Target, 6-carboxy-5,6,7,8-tetrahydropterin synthase from Cytophagales: MLSITKIFSFEAAHRISNYQGSCSRVHGHSYKIQITVTGKEIGEDDMLIDFKVLKDLVNESVIRQFDHSFILQRNAKNINDFSLLEQRVFWMDYEPTAERMVLWMVTELEKALPVSIYLRKIVLFETETSFVTWESVPHLK

Starting design, a 78-residue helical minibinder: GEEERRLAEELEDELFELLKEGFRELKRTGDAEGVYDKYAKKAFEIMMKYARKGLNFEIIAPVYIEQKERAEKYVAAE

Predicted complex (target, then binder):
Amino acid sequence: MLSITKIFSFEAAHRISNYQGSCSRVHGHSYKIQITVTGKEIGEDDMLIDFKVLKDLVNESVIRQFDHSFILQRNAKNINDFSLLEQRVFWMDYEPTAERMVLWMVTELEKALPVSIYLRKIVLFETETSFVTWESVPHLK
Amino acid sequence: GEEERRLAEELEDELFELLKEGFRELKRTGDAEGVYDKYAKKAFEIMMKYARKGLNFEIIAPVYIEQKERAEKYVAAE
């Protein structure tokens, strides 16, 4: 079964506040993500999906939301602390760990991909040596 | 302290010059969405540069807002 992968990057900052009640500092990462999709058949244009189409879908659904943004859990402390920068904040319901960011991406990409194209795998690098992988469950149609 | 104050002053200067450029481009082109996106990304990069140098975010965020207002006013008066 064929799959294709496209790689994206973005710059973002976040903080994780709930480890043992301690508040973490804001810090930035140069994130890299690998998005792997598959489908049942190659189209009449001899492509599974056009790389430009895949690029545009991922940019609109994911990258545009995260890039050059402060990614923060919506809670009273973060709302207060970032009130002056609200325009540059992407709010999440959970702490924006790499794991939660990937799961958010899965949700958004599954909405955005055409019905013939399935999301198979996401790899999100928080650093060059640290990454989170999501893979679709076997037997998903 | 003194190092923190110096870093904050450097941040002020960099942001002021950048944001003046942004407001001048806005005045020239009227492309608010494009200018905002371009200059917000550049400002984000400057703010993160100073965070990496050790300047606390609680200092950086107010500086950005102050310099944005300062630059807007300055360019409006040109």

The site on the target spans strand residues Glu11 to Ala13, His27 to His29 and Phe70, helical Asp81 and Phe82, and loops bearing Arg25, Val26, Asp67 to Ser69, Ser83 to Leu85 and Arg88. All structures and binding outcomes here are computed, not measured in the lab. Every swap is made in the binder, on the current lead, meaning the best design so far.

## Variant 1: Ala51 to Met

Ala51 lies in helix 2 of the starting design, which cannot be placed reliably on the target, so its contacts are unknown. In silico, Ala51 to Met should raise affinity greatly. Met51 rests against target Val26, and its longer nonpolar side chain probably reaches a surface that alanine cannot. This variant becomes the current lead.

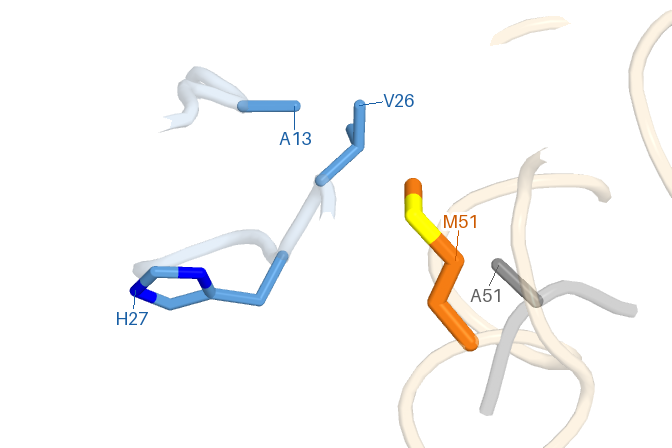
Ala51 to Met near target Ala13, Val26 and His27, with the old side chain gray, the new one orange and target residues blue. Here and below, any dashes link polar atoms that lie close in one sampled model; the description keeps to bonds found in a majority of the models.

## Variant 2: Lys68 to Tyr

Binder Lys68, in helix 3, forms a salt bridge with target Glu86. Carrying Lys68 to Tyr, the binder is predicted to bind far worse than the current lead. Tyrosine finds no lasting partner, and binder Ala40, Met47 and Tyr64 lose touch with target Gln87. The charge pair may steady this edge of the interface, and Lys68 stays.

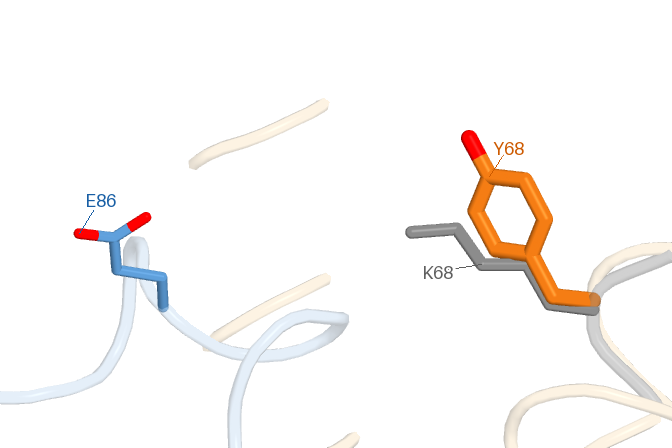
Lys68 to Tyr beside target Glu86.

## Variant 3: Glu45 to Asp and Lys68 to Gln

Glu45, in helix 2, lies against target His68 and hydrogen-bonds to it, while binder Lys68 pairs with target Glu86. Compared with the current lead, this variant's modelled binding is judged far worse. Asp45 keeps only the hydrogen bond, and Gln68 has no stable contact. Binder Ala40 and Met47 lose target Gln87, and Met47 also leaves target Phe70. The missing salt bridge is again a plausible cause, although the shorter acid may contribute. Neither swap is kept.

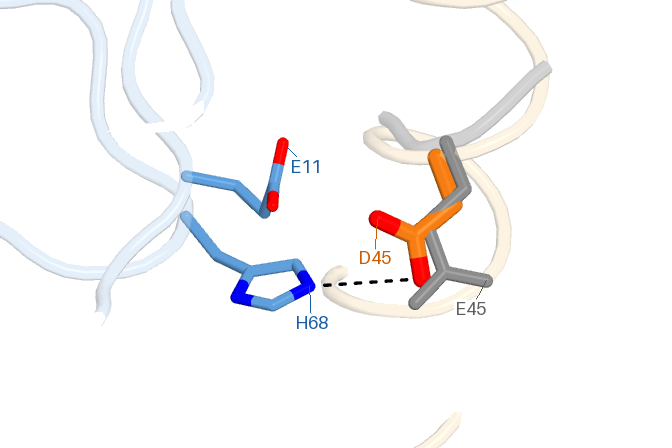
Glu45 to Asp with target Glu11 and His68.

## Variant 4: Phe44 to Glu and Lys68 to Arg

Phe44, in helix 2, covers target Glu11, Ala12, Ala13, His68, Ser69 and Phe70, and binder Lys68 bridges to target Glu86. Predicted affinity for the double swap goes down sharply. No reliable binding mode remains. Since arginine preserves the positive charge, the likelier cause is an acid replacing a ring on a partly nonpolar patch beside target Glu11, but the swaps are not tested apart. Both are dropped.

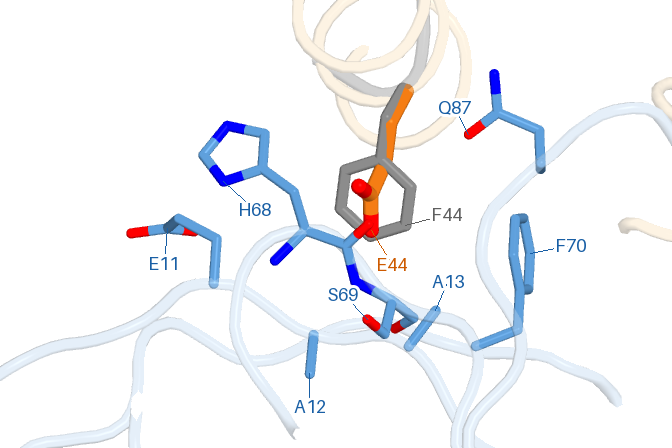
Phe44 to Glu, overlaid on the current lead's pose, among target Glu11 to Ala13 and His68 to Phe70.

## Variant 5: Ala40 to Trp

Ala40, in helix 2, hydrogen-bonds through its backbone to target Gln87. In terms of predicted binding, Ala40 to Trp is an improvement over the current lead. Trp40 bonds to the backbone of target His68 and nestles against Phe70, Leu85 and Arg88. Binder Ala61 and Pro62 now meet target Leu85 and Leu84, respectively, while the links to target Gln87 and binder Met47's contact with target Phe70 disappear. The indole probably suits this spot by offering both a broad nonpolar face and a hydrogen bond donor. Trp40 is carried forward.

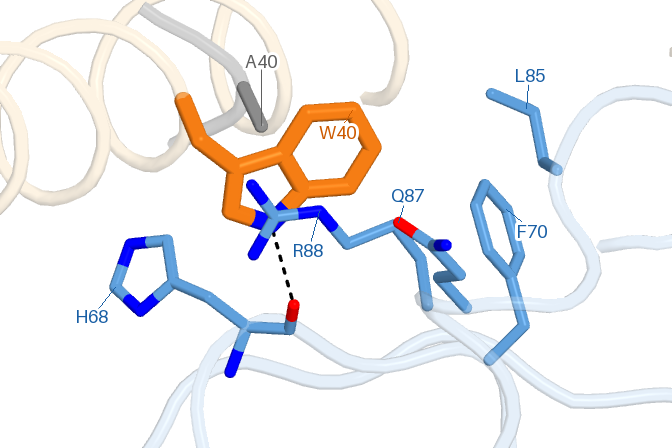
Ala40 to Trp among target His68, Phe70, Leu85, Gln87 and Arg88.

## Variant 6: Phe44 to Ser and Gly54 to Leu

Phe44 spans the target patch around Ala13 and Phe70, whereas Gly54, in a binder loop, only grazes target Arg25. In silico, these swaps should lower affinity greatly. The binder can no longer be placed with confidence. Both variants lacking a ring at position 44 share this result, which points to that ring, though losing a flexible glycine could also strain the loop. The current lead stands.

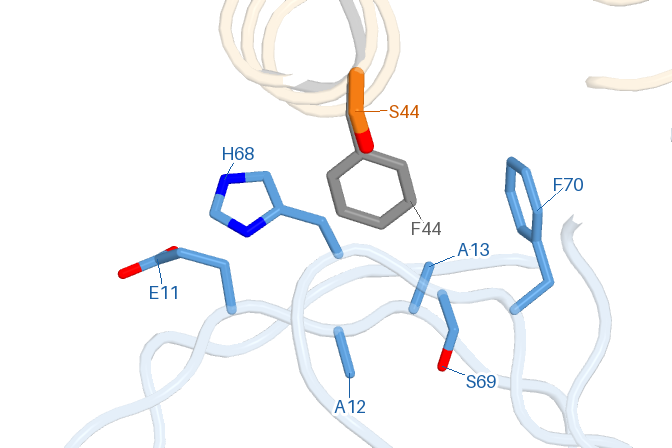
Phe44 to Ser, overlaid on the current lead's pose, with target Glu11 to Ala13 and His68 to Phe70.

## Variant 7: Phe44 to Trp

Here Phe44, which touches target Glu11 to Ala13 and His68 to Phe70, changes alone. Carrying Phe44 to Trp, the binder is expected to bind much like the current lead. Trp44 covers the same residues. Binder Met48 shifts from target Gly28 to Ala13 and Phe70, and binder Glu45 lets go of target His68. The patch appears to accept either aromatic, with no net benefit from extra bulk, and Phe44 stays.

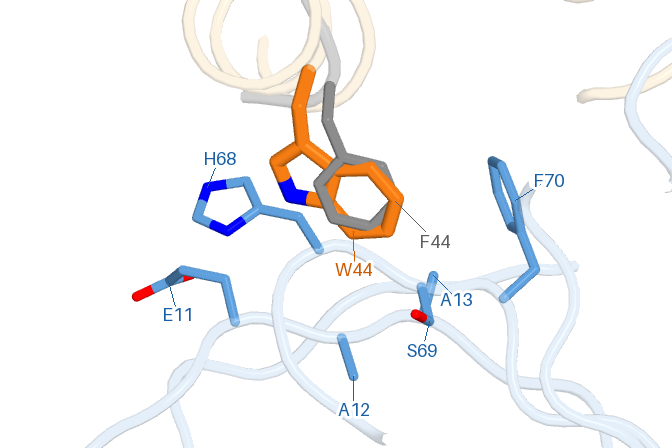
Phe44 to Trp against target Glu11 to Ala13 and His68 to Phe70.

## Variant 8: Glu45 to Asp and Ala61 to Tyr

Glu45 engages target His68, and Ala61, in helix 3, touches target Leu85. Set against the current lead, the variant's computed binding is judged about equivalent. Tyr61 hydrogen-bonds to the target backbone at Asp81 and Leu84 and contacts Phe82, Leu84 and Leu85. Asp45 retains its hydrogen bond but not its packing. Binder Ile65 replaces Pro62 on target Leu84, and binder Phe57 loses target Leu85. Gains and losses may cancel, and neither swap is kept.

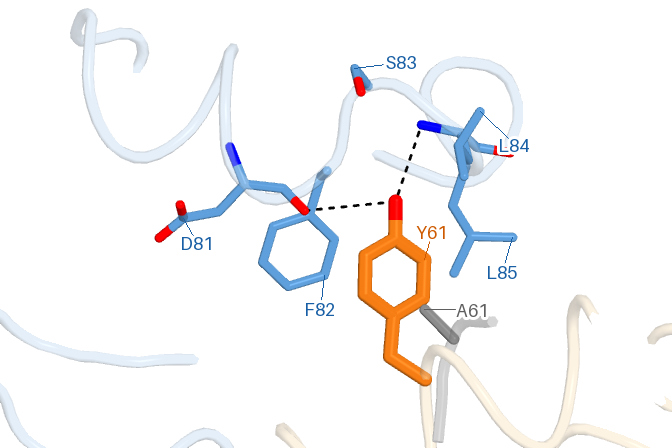
Ala61 to Tyr beside target Asp81 to Leu85.

## Variant 9: Tyr64 to Lys

Tyr64, in helix 3, leans on target Leu85. Predicted affinity for the Tyr64 to Lys variant goes down. Lys64 bonds to the backbone of target Glu86, and binder Lys68 regains a salt bridge to that residue, absent in the current lead. However, binder Trp40 loses target His68, Phe70 and Arg88. The new polar links seem not to repay the lost packing, so Tyr64 stays.

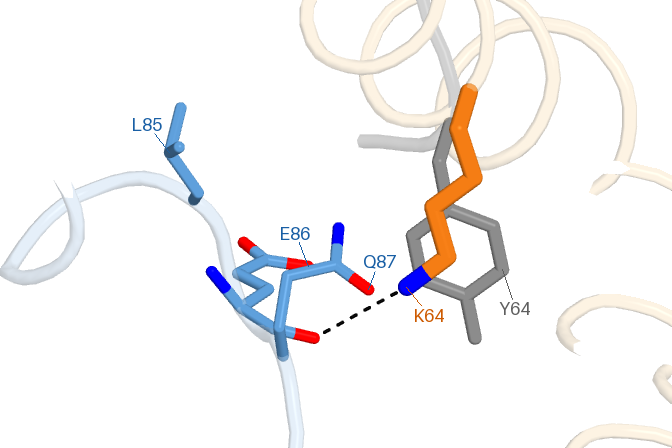
Tyr64 to Lys near target Leu85, Glu86 and Gln87.

## Variant 10: Tyr36 to Gly and Ala61 to Gln

Tyr36, in helix 2, just brushes target Arg88, and Ala61 sits against target Leu85. In terms of modelled binding, the pair improves on the current lead. Gly36 remains marginal to the interface. Gln61 hydrogen-bonds to the target backbone at Asp81, Leu84 and Leu85 while lying against both leucines, and binder Ile65 takes over target Leu84 from Pro62. A flexible amide that both donates and accepts hydrogen bonds plausibly suits this exposed backbone, but neither swap can be credited alone. Both are carried forward.

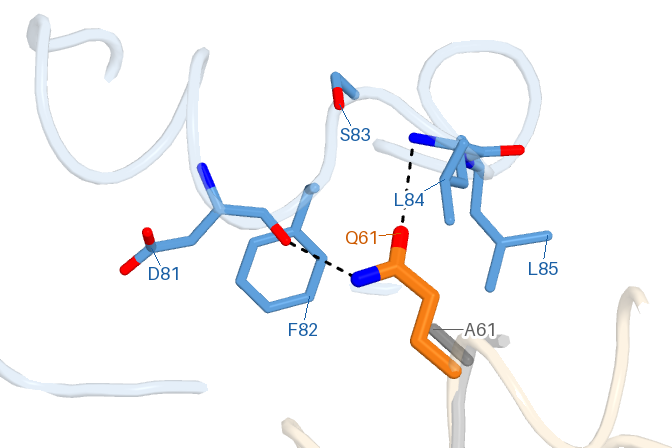
Ala61 to Gln beside target Asp81 to Leu85.

## Variant 11: Lys41 to Arg

Lys41, in helix 2, forms a salt bridge with target Asp67 and lies along His68. In silico, Lys41 to Arg should not appreciably alter affinity. Arg41 keeps both interactions, and binder Gln61 adds a contact with target Phe82. Either long, positive side chain appears to serve, and Lys41 stays.

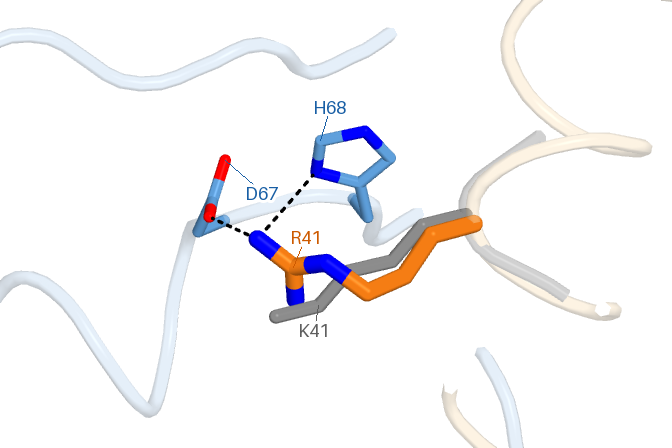
Lys41 to Arg with target Asp67 and His68.

## Variant 12: Met51 to His

Met51 makes a nonpolar contact with target Val26. Carrying Met51 to His, the binder is predicted to bind far worse than the current lead. His51 still touches Val26 and adds a hydrogen bond to its backbone, but binder Met48 loses target Gly28 and His29. A rigid, more polar ring may fit poorly here and unsettle the neighboring helical turn. The swap is dropped.

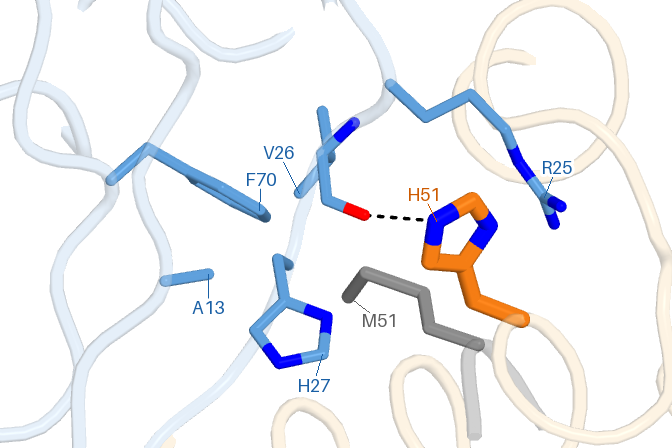
Met51 to His among target Ala13, Arg25, Val26, His27 and Phe70.

## Variant 13: Met51 to Leu

Met51, the partner of target Val26, now gives way to a branched side chain. Against the current lead, this variant's predicted binding is judged about equivalent. Leu51 holds the Val26 contact, binder Met48 trades target His29 for Ala13, and binder Gln61 reaches target Phe82. The position seems to need nonpolar bulk more than methionine in particular. Met51 stays.

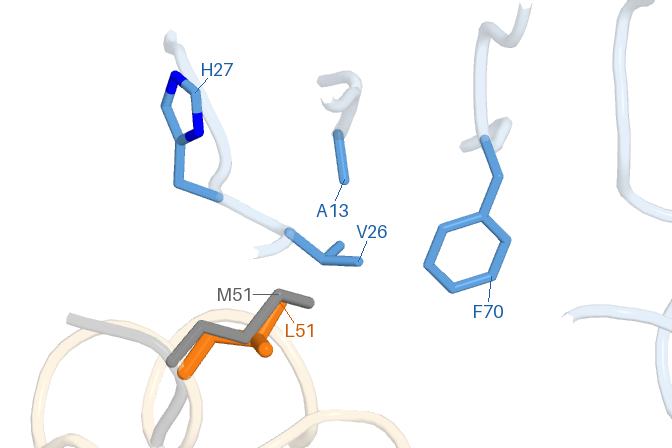
Met51 to Leu near target Ala13, Val26, His27 and Phe70.

## Variant 14: Phe23 to Asn and Gln61 to Phe

Phe23, in helix 1, has no persistent contact with the target, while Gln61 bonds to the backbone of target Asp81, Leu84 and Leu85. Predicted affinity for this variant goes down. Phe61 touches both leucines but cannot form those bonds, Asn23 stays out of the interface, and binder Asp37 gains a salt bridge with target Arg88. The lost hydrogen bonds may explain the drop, though Asn23 could also weaken the binder's own fold. Neither swap is kept.

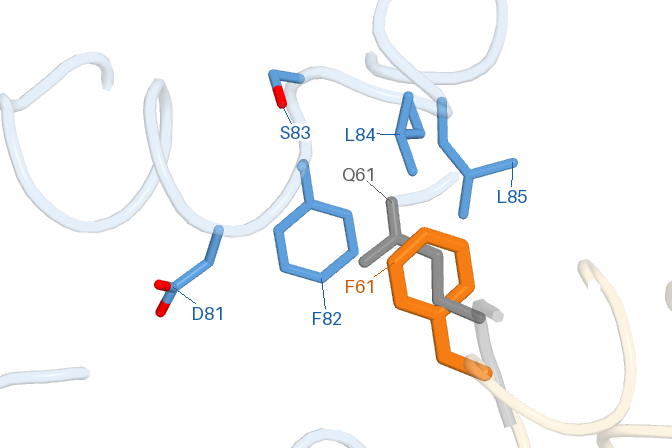
Gln61 to Phe beside target Asp81 to Leu85.

## Variant 15: Met48 to Arg

Met48, in helix 2, lies over target Gly28 and His29. In terms of computed binding, Met48 to Arg is a step backward from the current lead. Arg48 keeps both contacts and adds a salt bridge to target Glu11 and a hydrogen bond to Ser30, so the contacts do not explain the loss. One possibility is the cost of stripping water from a charged group. Met48 stays.

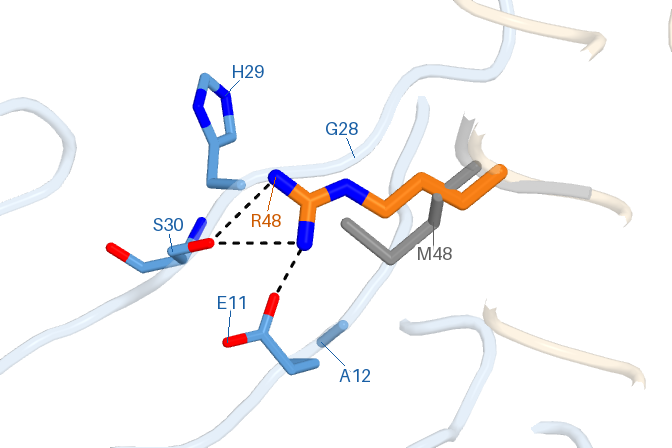
Met48 to Arg with target Glu11, Ala12, Gly28, His29 and Ser30.

## Variant 16: Met51 to Asp and Tyr64 to Met

Met51 touches target Val26, and Tyr64 touches target Leu85. In silico, these swaps should lower affinity greatly. Asp51 exchanges Val26 for a salt bridge and a backbone hydrogen bond with target Arg25, and Met64 finds no stable partner. Binder Met48 slips from target Gly28 and His29 to Ala13, binder Gln61 loses its bond to target Leu84, and binder Ile65 picks up target Leu85. The result fits a nonpolar preference at position 51, although removing Tyr64 may share the cause. Both swaps are dropped.

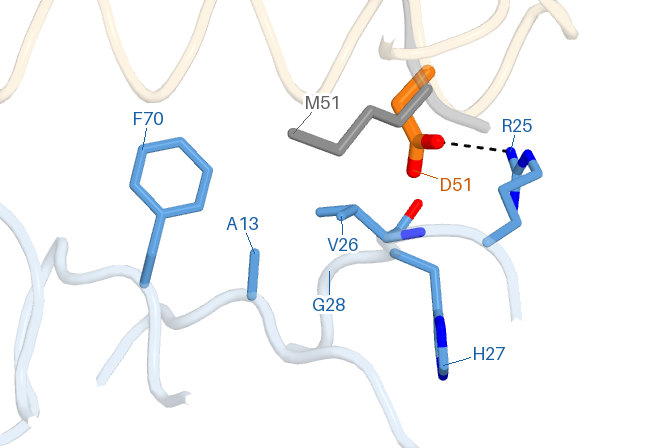
Met51 to Asp among target Ala13, Arg25 to Gly28 and Phe70.

## The final design and the target's preferences

The best design overall is variant 10, which carries Tyr36 to Gly, Ala40 to Trp, Ala51 to Met and Ala61 to Gln. It is predicted to bind far better than the start, with a confidently modelled interface.

Final sequence: GEEERRLAEELEDELFELLKEGFRELKRTGDAEGVGDKYWKKAFEIMMKYMRKGLNFEIIQPVYIEQKERAEKYVAAE

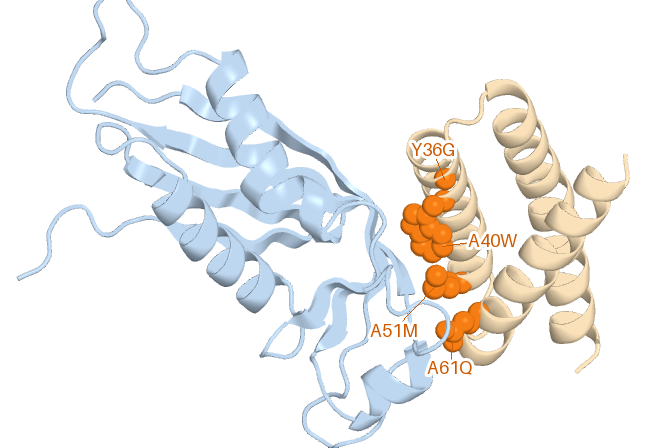
The final complex, with the target pale blue, the binder pale orange and side chains that differ from the start as orange spheres.

The predictions favor a largely nonpolar face on binder helix 2. It carries tryptophan at position 40 against target Phe70, Leu85 and Arg88, and phenylalanine or tryptophan at 44 over target Glu11 to Ala13 and His68 to Phe70. Methionine at 48 covers target Gly28 and His29, and methionine or leucine at 51 meets target Val26. Alongside these, lysine or arginine at 41 pairs with target Asp67, and binder Glu45 bonds to target His68.

On helix 3, the favored design presents Gln61 to the target backbone at Asp81, Leu84 and Leu85, though its benefit is seen only together with Gly36. Binder Tyr64 and Ile65 cover the two leucines, and binder Phe57 touches target Val26, Phe70 and Phe82. No swap tests position 57 or 65.

The predictions disfavor polar or charged replacements at binder positions 48, 51 and 64, and probably any loss of the ring at 44. Removing the charge of binder Lys68 is also disfavored where it pairs with target Glu86. Added hydrogen bonds and salt bridges are no guarantee of better predicted binding, especially when they come at the expense of nonpolar packing.